Interviewer: The binder covers a patch of loops and short strands, rich in proline and glycine, on a tRNA-binding domain-containing protein.

The target sequence is: MERKEGTTYDSFSALDVRVGKILTANLHPKAKKPAYQLTIDFGALGVKKSSAQLTVQYQPEDLIGRLVVAVVNFPPRVIGGFTSEVLVLGAVHEDGAVTLLTPERAVPLGAPIA

The starting minibinder, of 81 residues, is: SLSRREVEAVIRFLEAVGDAIERMGIPGTDYLIDSARELAKLIRYYIDRNERAVENLIEQAREFLAELGIDIEDVIEEARR

This is the structural model for those sequences.
């Protein structure tokens, strides 16, 4: 994958990226691509929903209780009747599989990423 | 950018689409009803709060309606009259 064009620190700073904990995970029956419907606890920011394409490497029981990193300040997206409020981040493999990002050590829910 | 009247027309149209699909009662179409209603709800919430969010949601509505064979521009043009 080629390197993206240059950007600015202000562009990165505009993203509100937080640590959350997955509370529920269920297969999204109407997503065009296989995905889970997640609820994620961001502490003081509240519980938020996400549609995330994590079915290749994760079963629902692998996800519940896991710390994840997500962008929380995008406009919501409606995907197959489900409102996705946050974008969960992961490393994308050449085959399209996604490996989640997680804090290396415990941090409070809602902790910002810099 | 769309006027408030044009945005409100899109909201009402999405609600009507959701209602029409529900009345048809075709199995397996709940997600279309939910999509129409969620989009309308979100646009209604953001119309007085965040113009850029409204612009994004209108584009999502365009894509959704296009999948149903409906050109959102027809809804917008009708509201301009």
């Amino acid at each position: 994958m080629e390197r993206k064009e240059g950007t600015t620190y202000d562009s990165f700073s505009a993203l509100d990226v937080r640590v959350g904990k997955i509370l529920t995970a269920n297969l999204h029956p109407k997503a065009k691509k296989p995905a889970y419907q997640l609820t994620i606890d961001f502490g003081a920011l509240g519980v938020k929903k996400s549609s995330a394409q994590l079915t290749v490497q994760y079963q629902p029981e692998d996800l519940i209780g896991r710390l994840v990193v997500a962008v929380v300040n995008f406009p919501p997206r409606v995907i197959g009747g489900f409102t996705s409020e946050v974008l969960v981040l992961g490393a994308v493999h050449e085959d399209g599989a996604v490996t989640l990002l997680t804090p290396e050590r415990a941090v409070p829910l809602g902790a910002p990423i810099a | 950018s769309l006027s408030r009247r044009e945005v409100e027309a899109v909201i009402r149209f999405l609600e009507a689409v959701g209602d029409a699909i529900e009345r048809m009662g075709i199995p397996g179409t709940d997600y279309l009803i939910d999509s129409a209603r969620e989009l309308a709800k979100l646009i209604r919430y953001y119309i007085d709060r965040n113009e850029r969010a409204v612009e994004n949601l209108i584009e999502q509505a365009r894509e959704f309606l296009a999948e149903l064979g409906i050109d959102i521009e027809d809804v917008i043009e009708e509201a301009r009259r």

How do they meet?

Designer: The binder's second helix lies against the target's P76, V78, G80, G81 and T83, and reaches K30. Its third helix meets the target's P75 through V78, plus K32. All structures and outcomes here come from computation, with nothing measured. Each candidate modifies the best design so far, called the reference, and is compared with it.

Interviewer: What does S35F do? On the second helix, S35 hydrogen-bonds to the backbone of the target's G81.

Designer: Predicted binding is greatly reduced, and no reliable pose emerges. Phenylalanine cannot make that bond, and its ring probably crowds the loop.

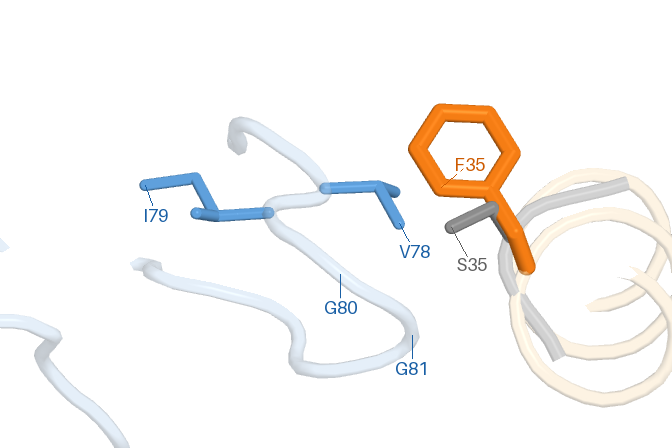
S35F near target V78 through G81, with the old side chain gray, the new one orange and target residues blue. Each close-up shows one of several predicted models, with close polar atoms joined by dashes; some don't hold up in repeat predictions, and the text doesn't count them.

Interviewer: On the same helix, Y31 rests against the target's K30 and G80. What about Y31D?

Designer: It is predicted to bind worse. Aspartate touches both residues, but its charge near lysine apparently cannot replace the broad aromatic surface.

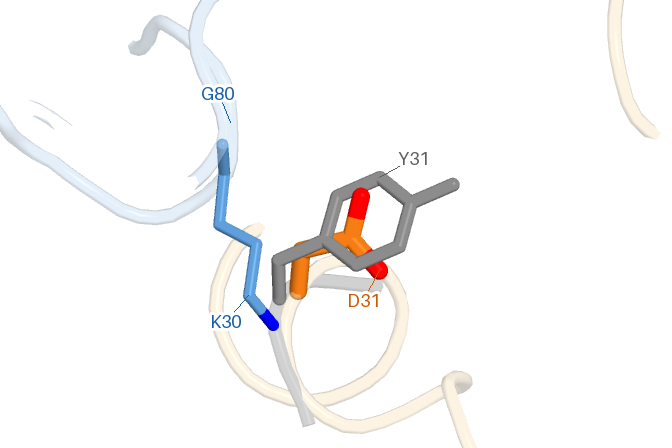
Y31D beside target K30 and G80.

Interviewer: Q60, on the third helix, hydrogen-bonds to the target backbone at P76 and V78 and lies against R77. And Q60E?

Designer: A large predicted loss, with no dependable placement. Glutamine both donates and accepts hydrogen bonds, whereas glutamate only accepts, which likely spoils the backbone pairing.

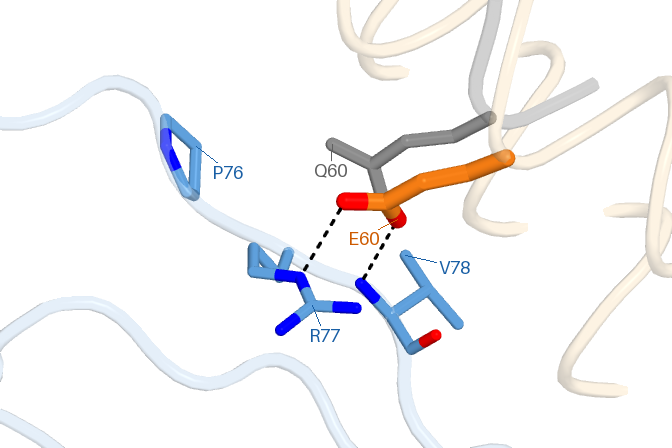
Q60E with target P76, R77 and V78.

Interviewer: How does L39P fare, given that this second-helix leucine touches the target's V78?

Designer: Predicted binding is reduced, and the pose is uncertain. Proline probably distorts the helix while removing a hydrophobic contact.

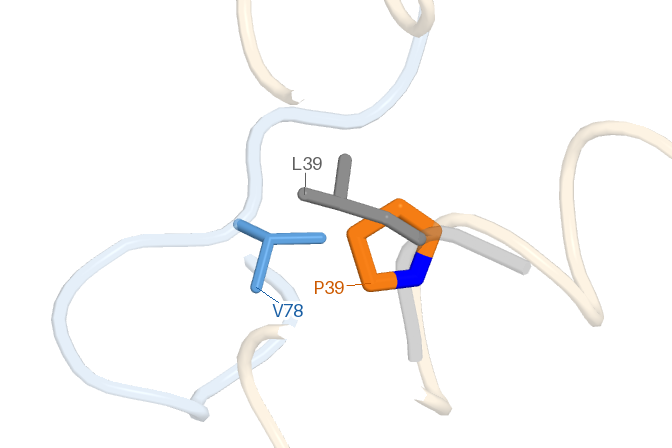
L39P beside target V78.

Interviewer: What if S35N replaces the serine bonded to the target's G81?

Designer: That gives a predicted loss. Asparagine bonds to the backbones of both G80 and G81, but the binder's Y31 loses contact with G80. The longer side chain may disturb the neighboring fit.

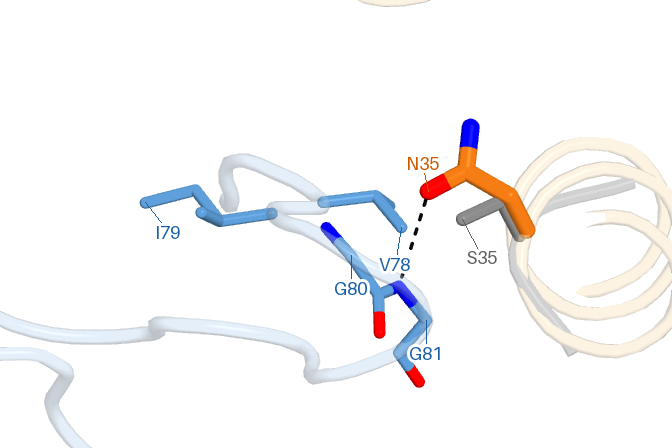
S35N near target V78 through G81.

Interviewer: And S35T, at that same contact with G81?

Designer: Predicted binding is essentially unchanged, so serine stays. Threonine keeps the bond and also touches the target's V78, suggesting that a small hydroxyl-bearing residue suits this spot.

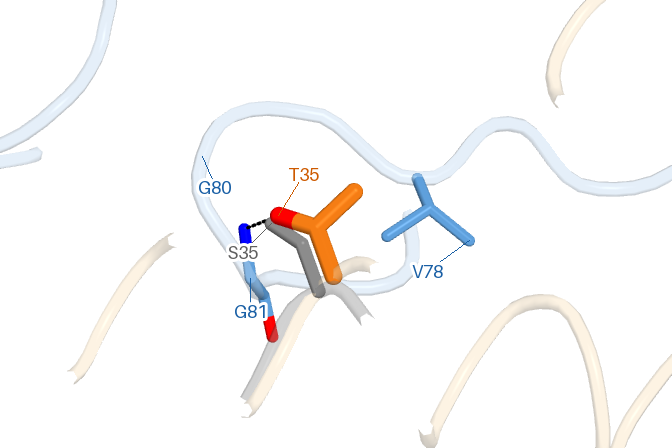
S35T with target V78, G80 and G81.

Interviewer: On the third helix, N56 leans on the target's P75. What comes of N56S?

Designer: Predicted binding is improved, and this candidate becomes the reference. Serine still meets P75, so perhaps the smaller side chain fits more comfortably against the ring.

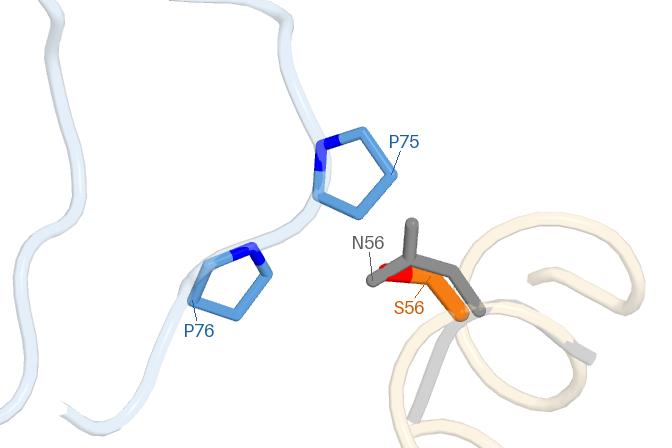
N56S near target P75 and P76.

Interviewer: S35E puts an acid in place of the serine bonded to the target's G81. What follows?

Designer: The candidate is predicted to bind worse. Glutamate touches the target's V78 and bonds to the G80 and G81 backbone, but the binder's Y31 loses G80 and its D34 loses G81. As with asparagine, extra length seems to displace neighbors.

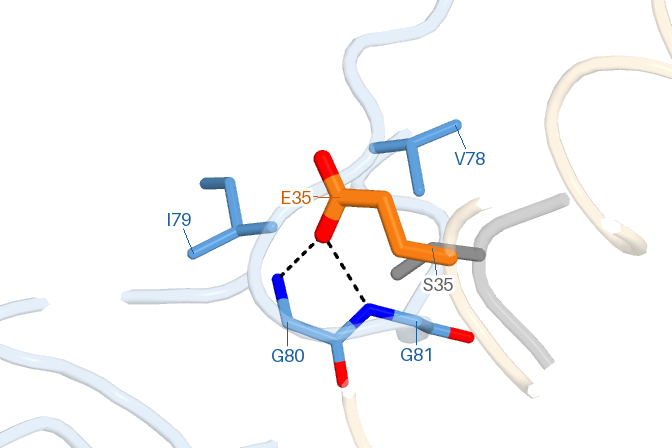
S35E near target V78 through G81.

Interviewer: What about Y46H, where the second helix sets a tyrosine against the target's P76?

Designer: It brings a predicted loss. Histidine only grazes P76. Aromatic faces pair well with proline, and the smaller ring probably covers too little of it.

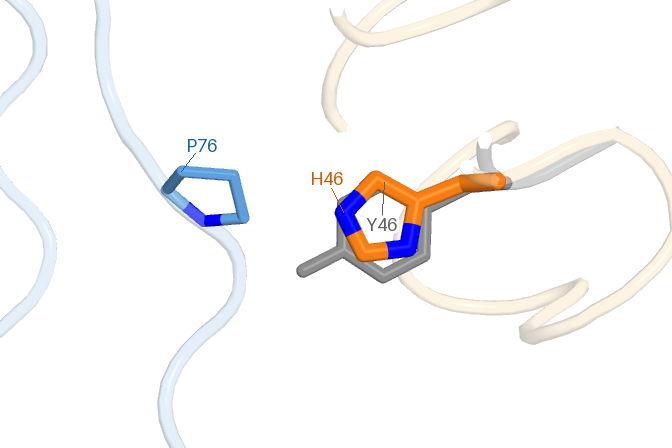
Y46H beside target P76.

Interviewer: R52, on the third helix, just brushes the target's P75. How does R52L do?

Designer: It is predicted to bind better, and joins N56S in the reference. Leucine makes equally marginal contact with P75, so the contacts do not explain the gain.

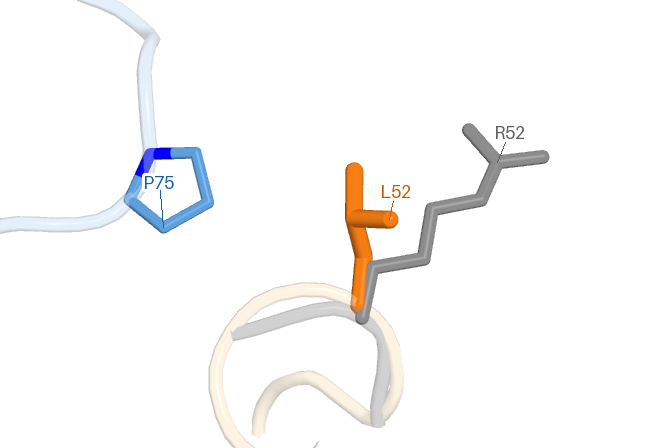
R52L near target P75.

Interviewer: Position 56 now holds serine against the target's P75. What happens with S56H?

Designer: Predicted binding is reduced. Histidine keeps the contact, and the binder's A53 now rests on P75 too. With serine ahead of both asparagine and histidine, this position seems to prefer something small.

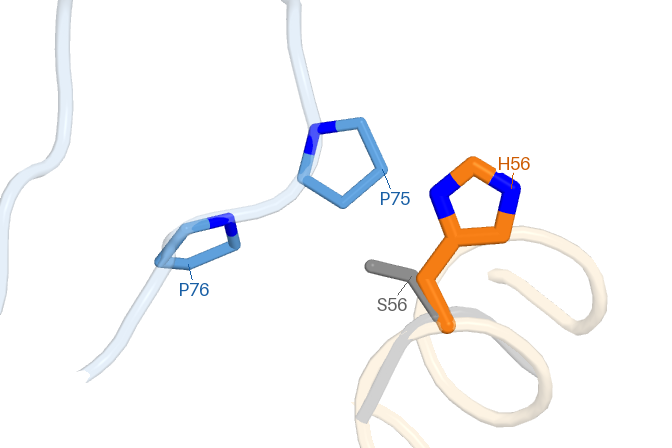
S56H near target P75 and P76.

Interviewer: And D34I? That second-helix aspartate sits against the target's G81.

Designer: Predicted binding is about the same, and the change is not kept. Isoleucine still meets G81, while the binder's A53 settles against the target's P75. The charge at 34 appears dispensable.

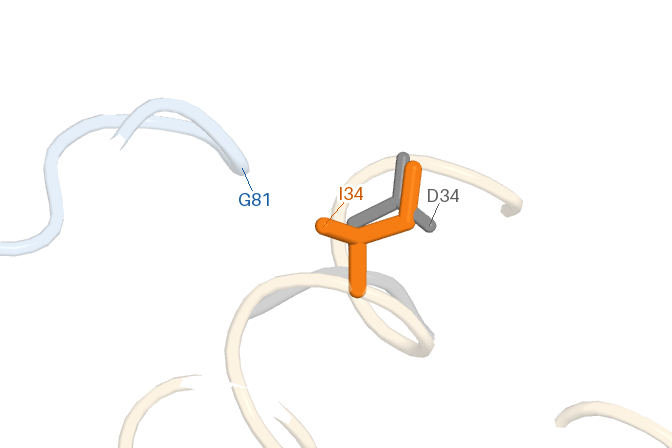
D34I beside target G81.

Interviewer: Q60F replaces the glutamine that bonds to the target's P76 and V78. With what result?

Designer: Predicted binding is sharply reduced, and the binder finds no trustworthy pose. Phenylalanine cannot form those hydrogen bonds. Together with Q60E, this points to a need for the amide.

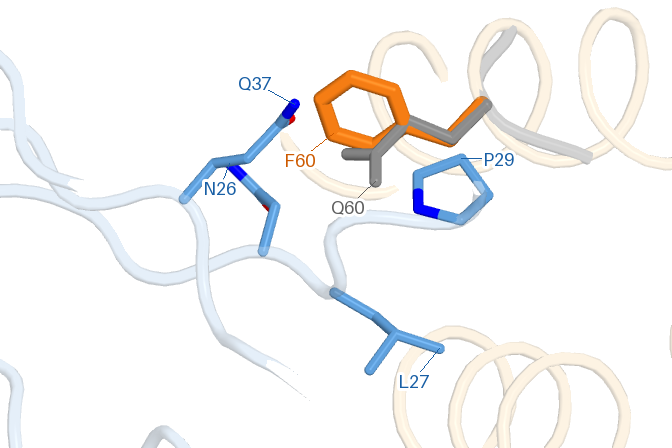
Q60F, with the old binder overlaid on the new pose, near target N26, L27, P29 and Q37.

Interviewer: In the reference, A53 on the third helix hardly reaches the target's P75. What does A53L do?

Designer: It causes a large predicted loss. Leucine does press against P75, so the contacts alone leave this unexplained. Its branched shape may fit awkwardly.

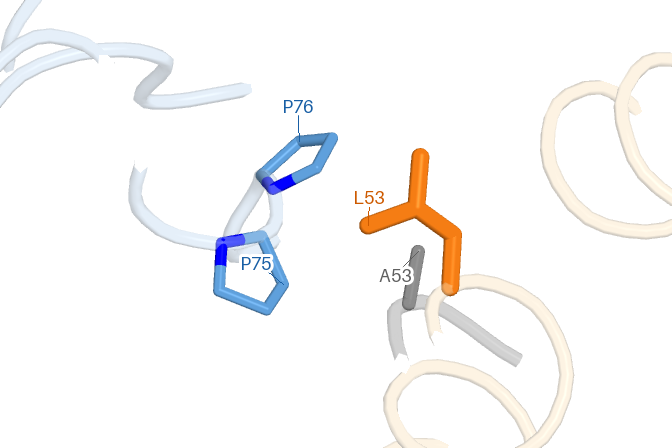
A53L near target P75 and P76.

Interviewer: How about L39R, at the leucine resting on the target's V78?

Designer: That candidate is predicted to bind far worse. Arginine touches V78 and bonds to its backbone, but the binder's Y31, D34 and S35 lose their contacts with the target's G80 and G81. The long, charged side chain probably pushes that loop away.

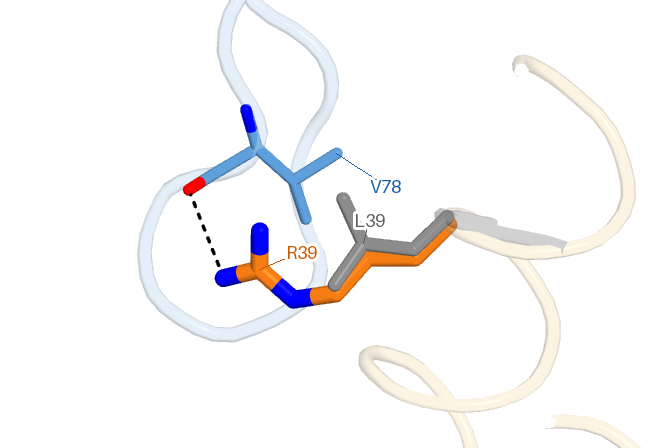
L39R beside target V78.

Interviewer: Next to it, E38 touches the target's V78 and hydrogen-bonds to T83. What of E38W?

Designer: The predicted loss is large. Tryptophan contacts both residues but drops the hydrogen bond, suggesting that bulk is no substitute for this polar link.

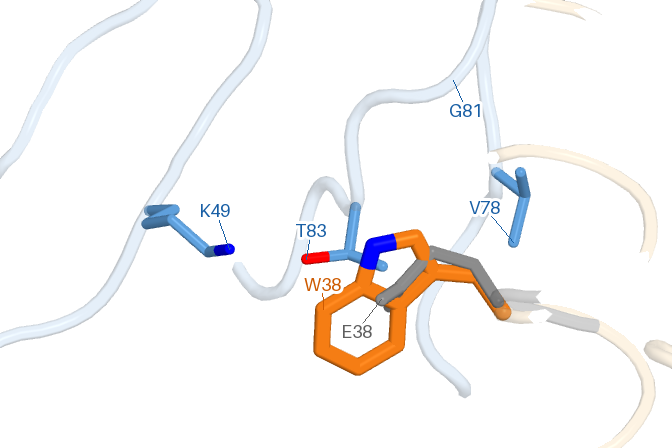
E38W with target K49, V78, G81 and T83.

Interviewer: A turn along, L42 lies on the target's P76. What does L42F bring?

Designer: Much worse predicted binding. Phenylalanine leaves P76 for the target's T83 and E85. The binder's E38 gains a salt bridge to target K49 and its L57 meets P76, but its Y31 loses target G80. The ring seems to force a less favorable arrangement.

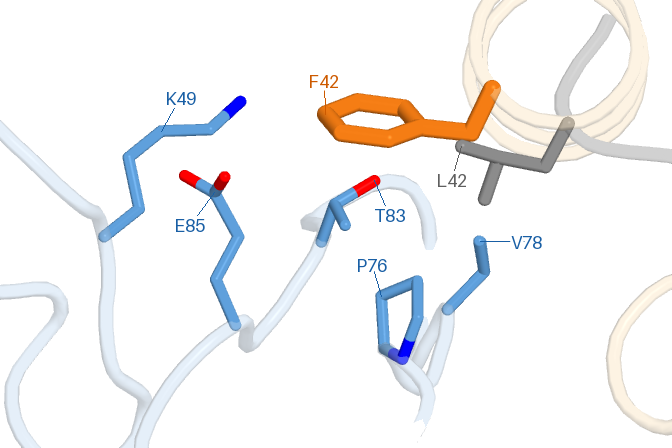
L42F among target K49, P76, V78, T83 and E85.

Interviewer: A53G removes the methyl group that skims the target's P75. How does that go?

Designer: Predicted binding is reduced. Contact with P75 stays faint, so the cause may lie in the binder itself, since glycine tends to destabilize helices.

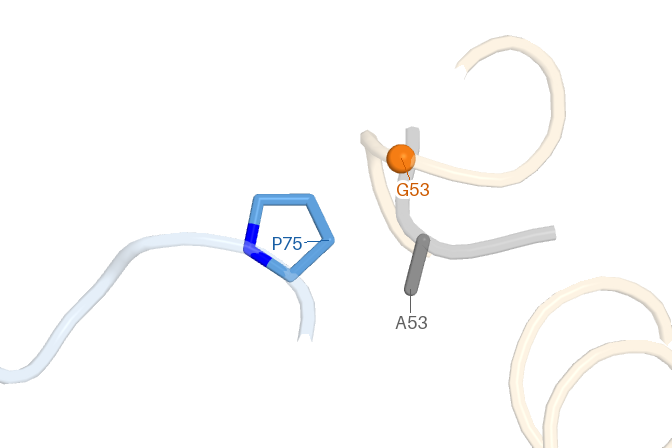
A53G near target P75.

Interviewer: And A53W, at that same alanine on the fringe of P75?

Designer: A predicted gain, making this the reference. Tryptophan spreads across the target's N73, F74, P75 and P76. Given the leucine result, the benefit probably comes from a broad, flat ring covering the loop, rather than from bulk alone.

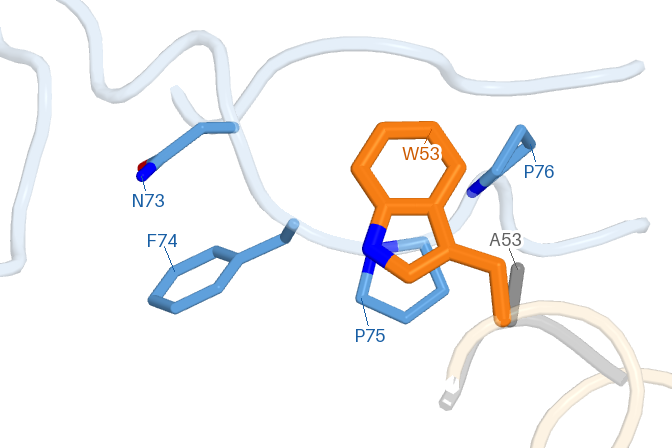
A53W with target N73, F74, P75 and P76.

Interviewer: Which design comes out best overall?

Designer: N56S+R52L+A53W, which is predicted to bind far better than the start, with a confidently modelled interface.

Its sequence is: SLSRREVEAVIRFLEAVGDAIERMGIPGTDYLIDSARELAKLIRYYIDRNELWVESLIEQAREFLAELGIDIEDVIEEARR

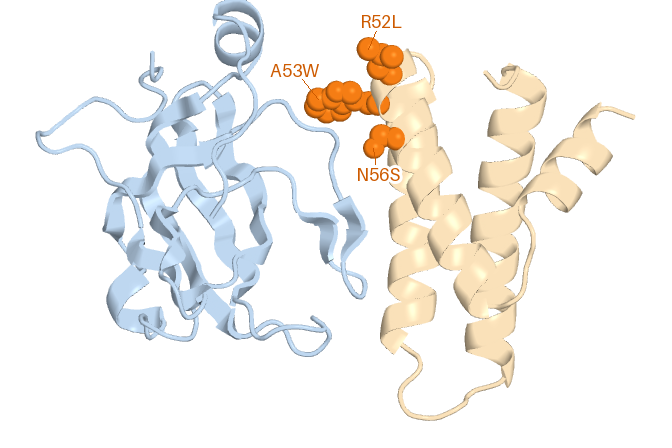
The final complex, with the target pale blue, the binder pale orange and the side chains of N56S+R52L+A53W as orange spheres.

Interviewer: So what does this target want from a binder?

Designer: The predictions favor precise hydrogen bonds surrounded by close-fitting hydrophobic contacts. On the binder, that means Q60 for the target's P76 and V78 backbone, serine or threonine at 35 for G81, and E38 for T83. Leucines at 39 and 42 cover the target's V78 and P76, flanked by tyrosines at 31 and 46. Around the target's P75, they favor tryptophan at 53, a small serine at 56 and, for unclear reasons, leucine at 52.

They disfavor longer side chains at 35, aromatic replacements at 38, 42 and 60, an acid at 31 or 60, proline or arginine at 39, and leucine or glycine at 53. In these predictions, new contacts do not pay when they cost the binder its existing fit against the target's glycine loop.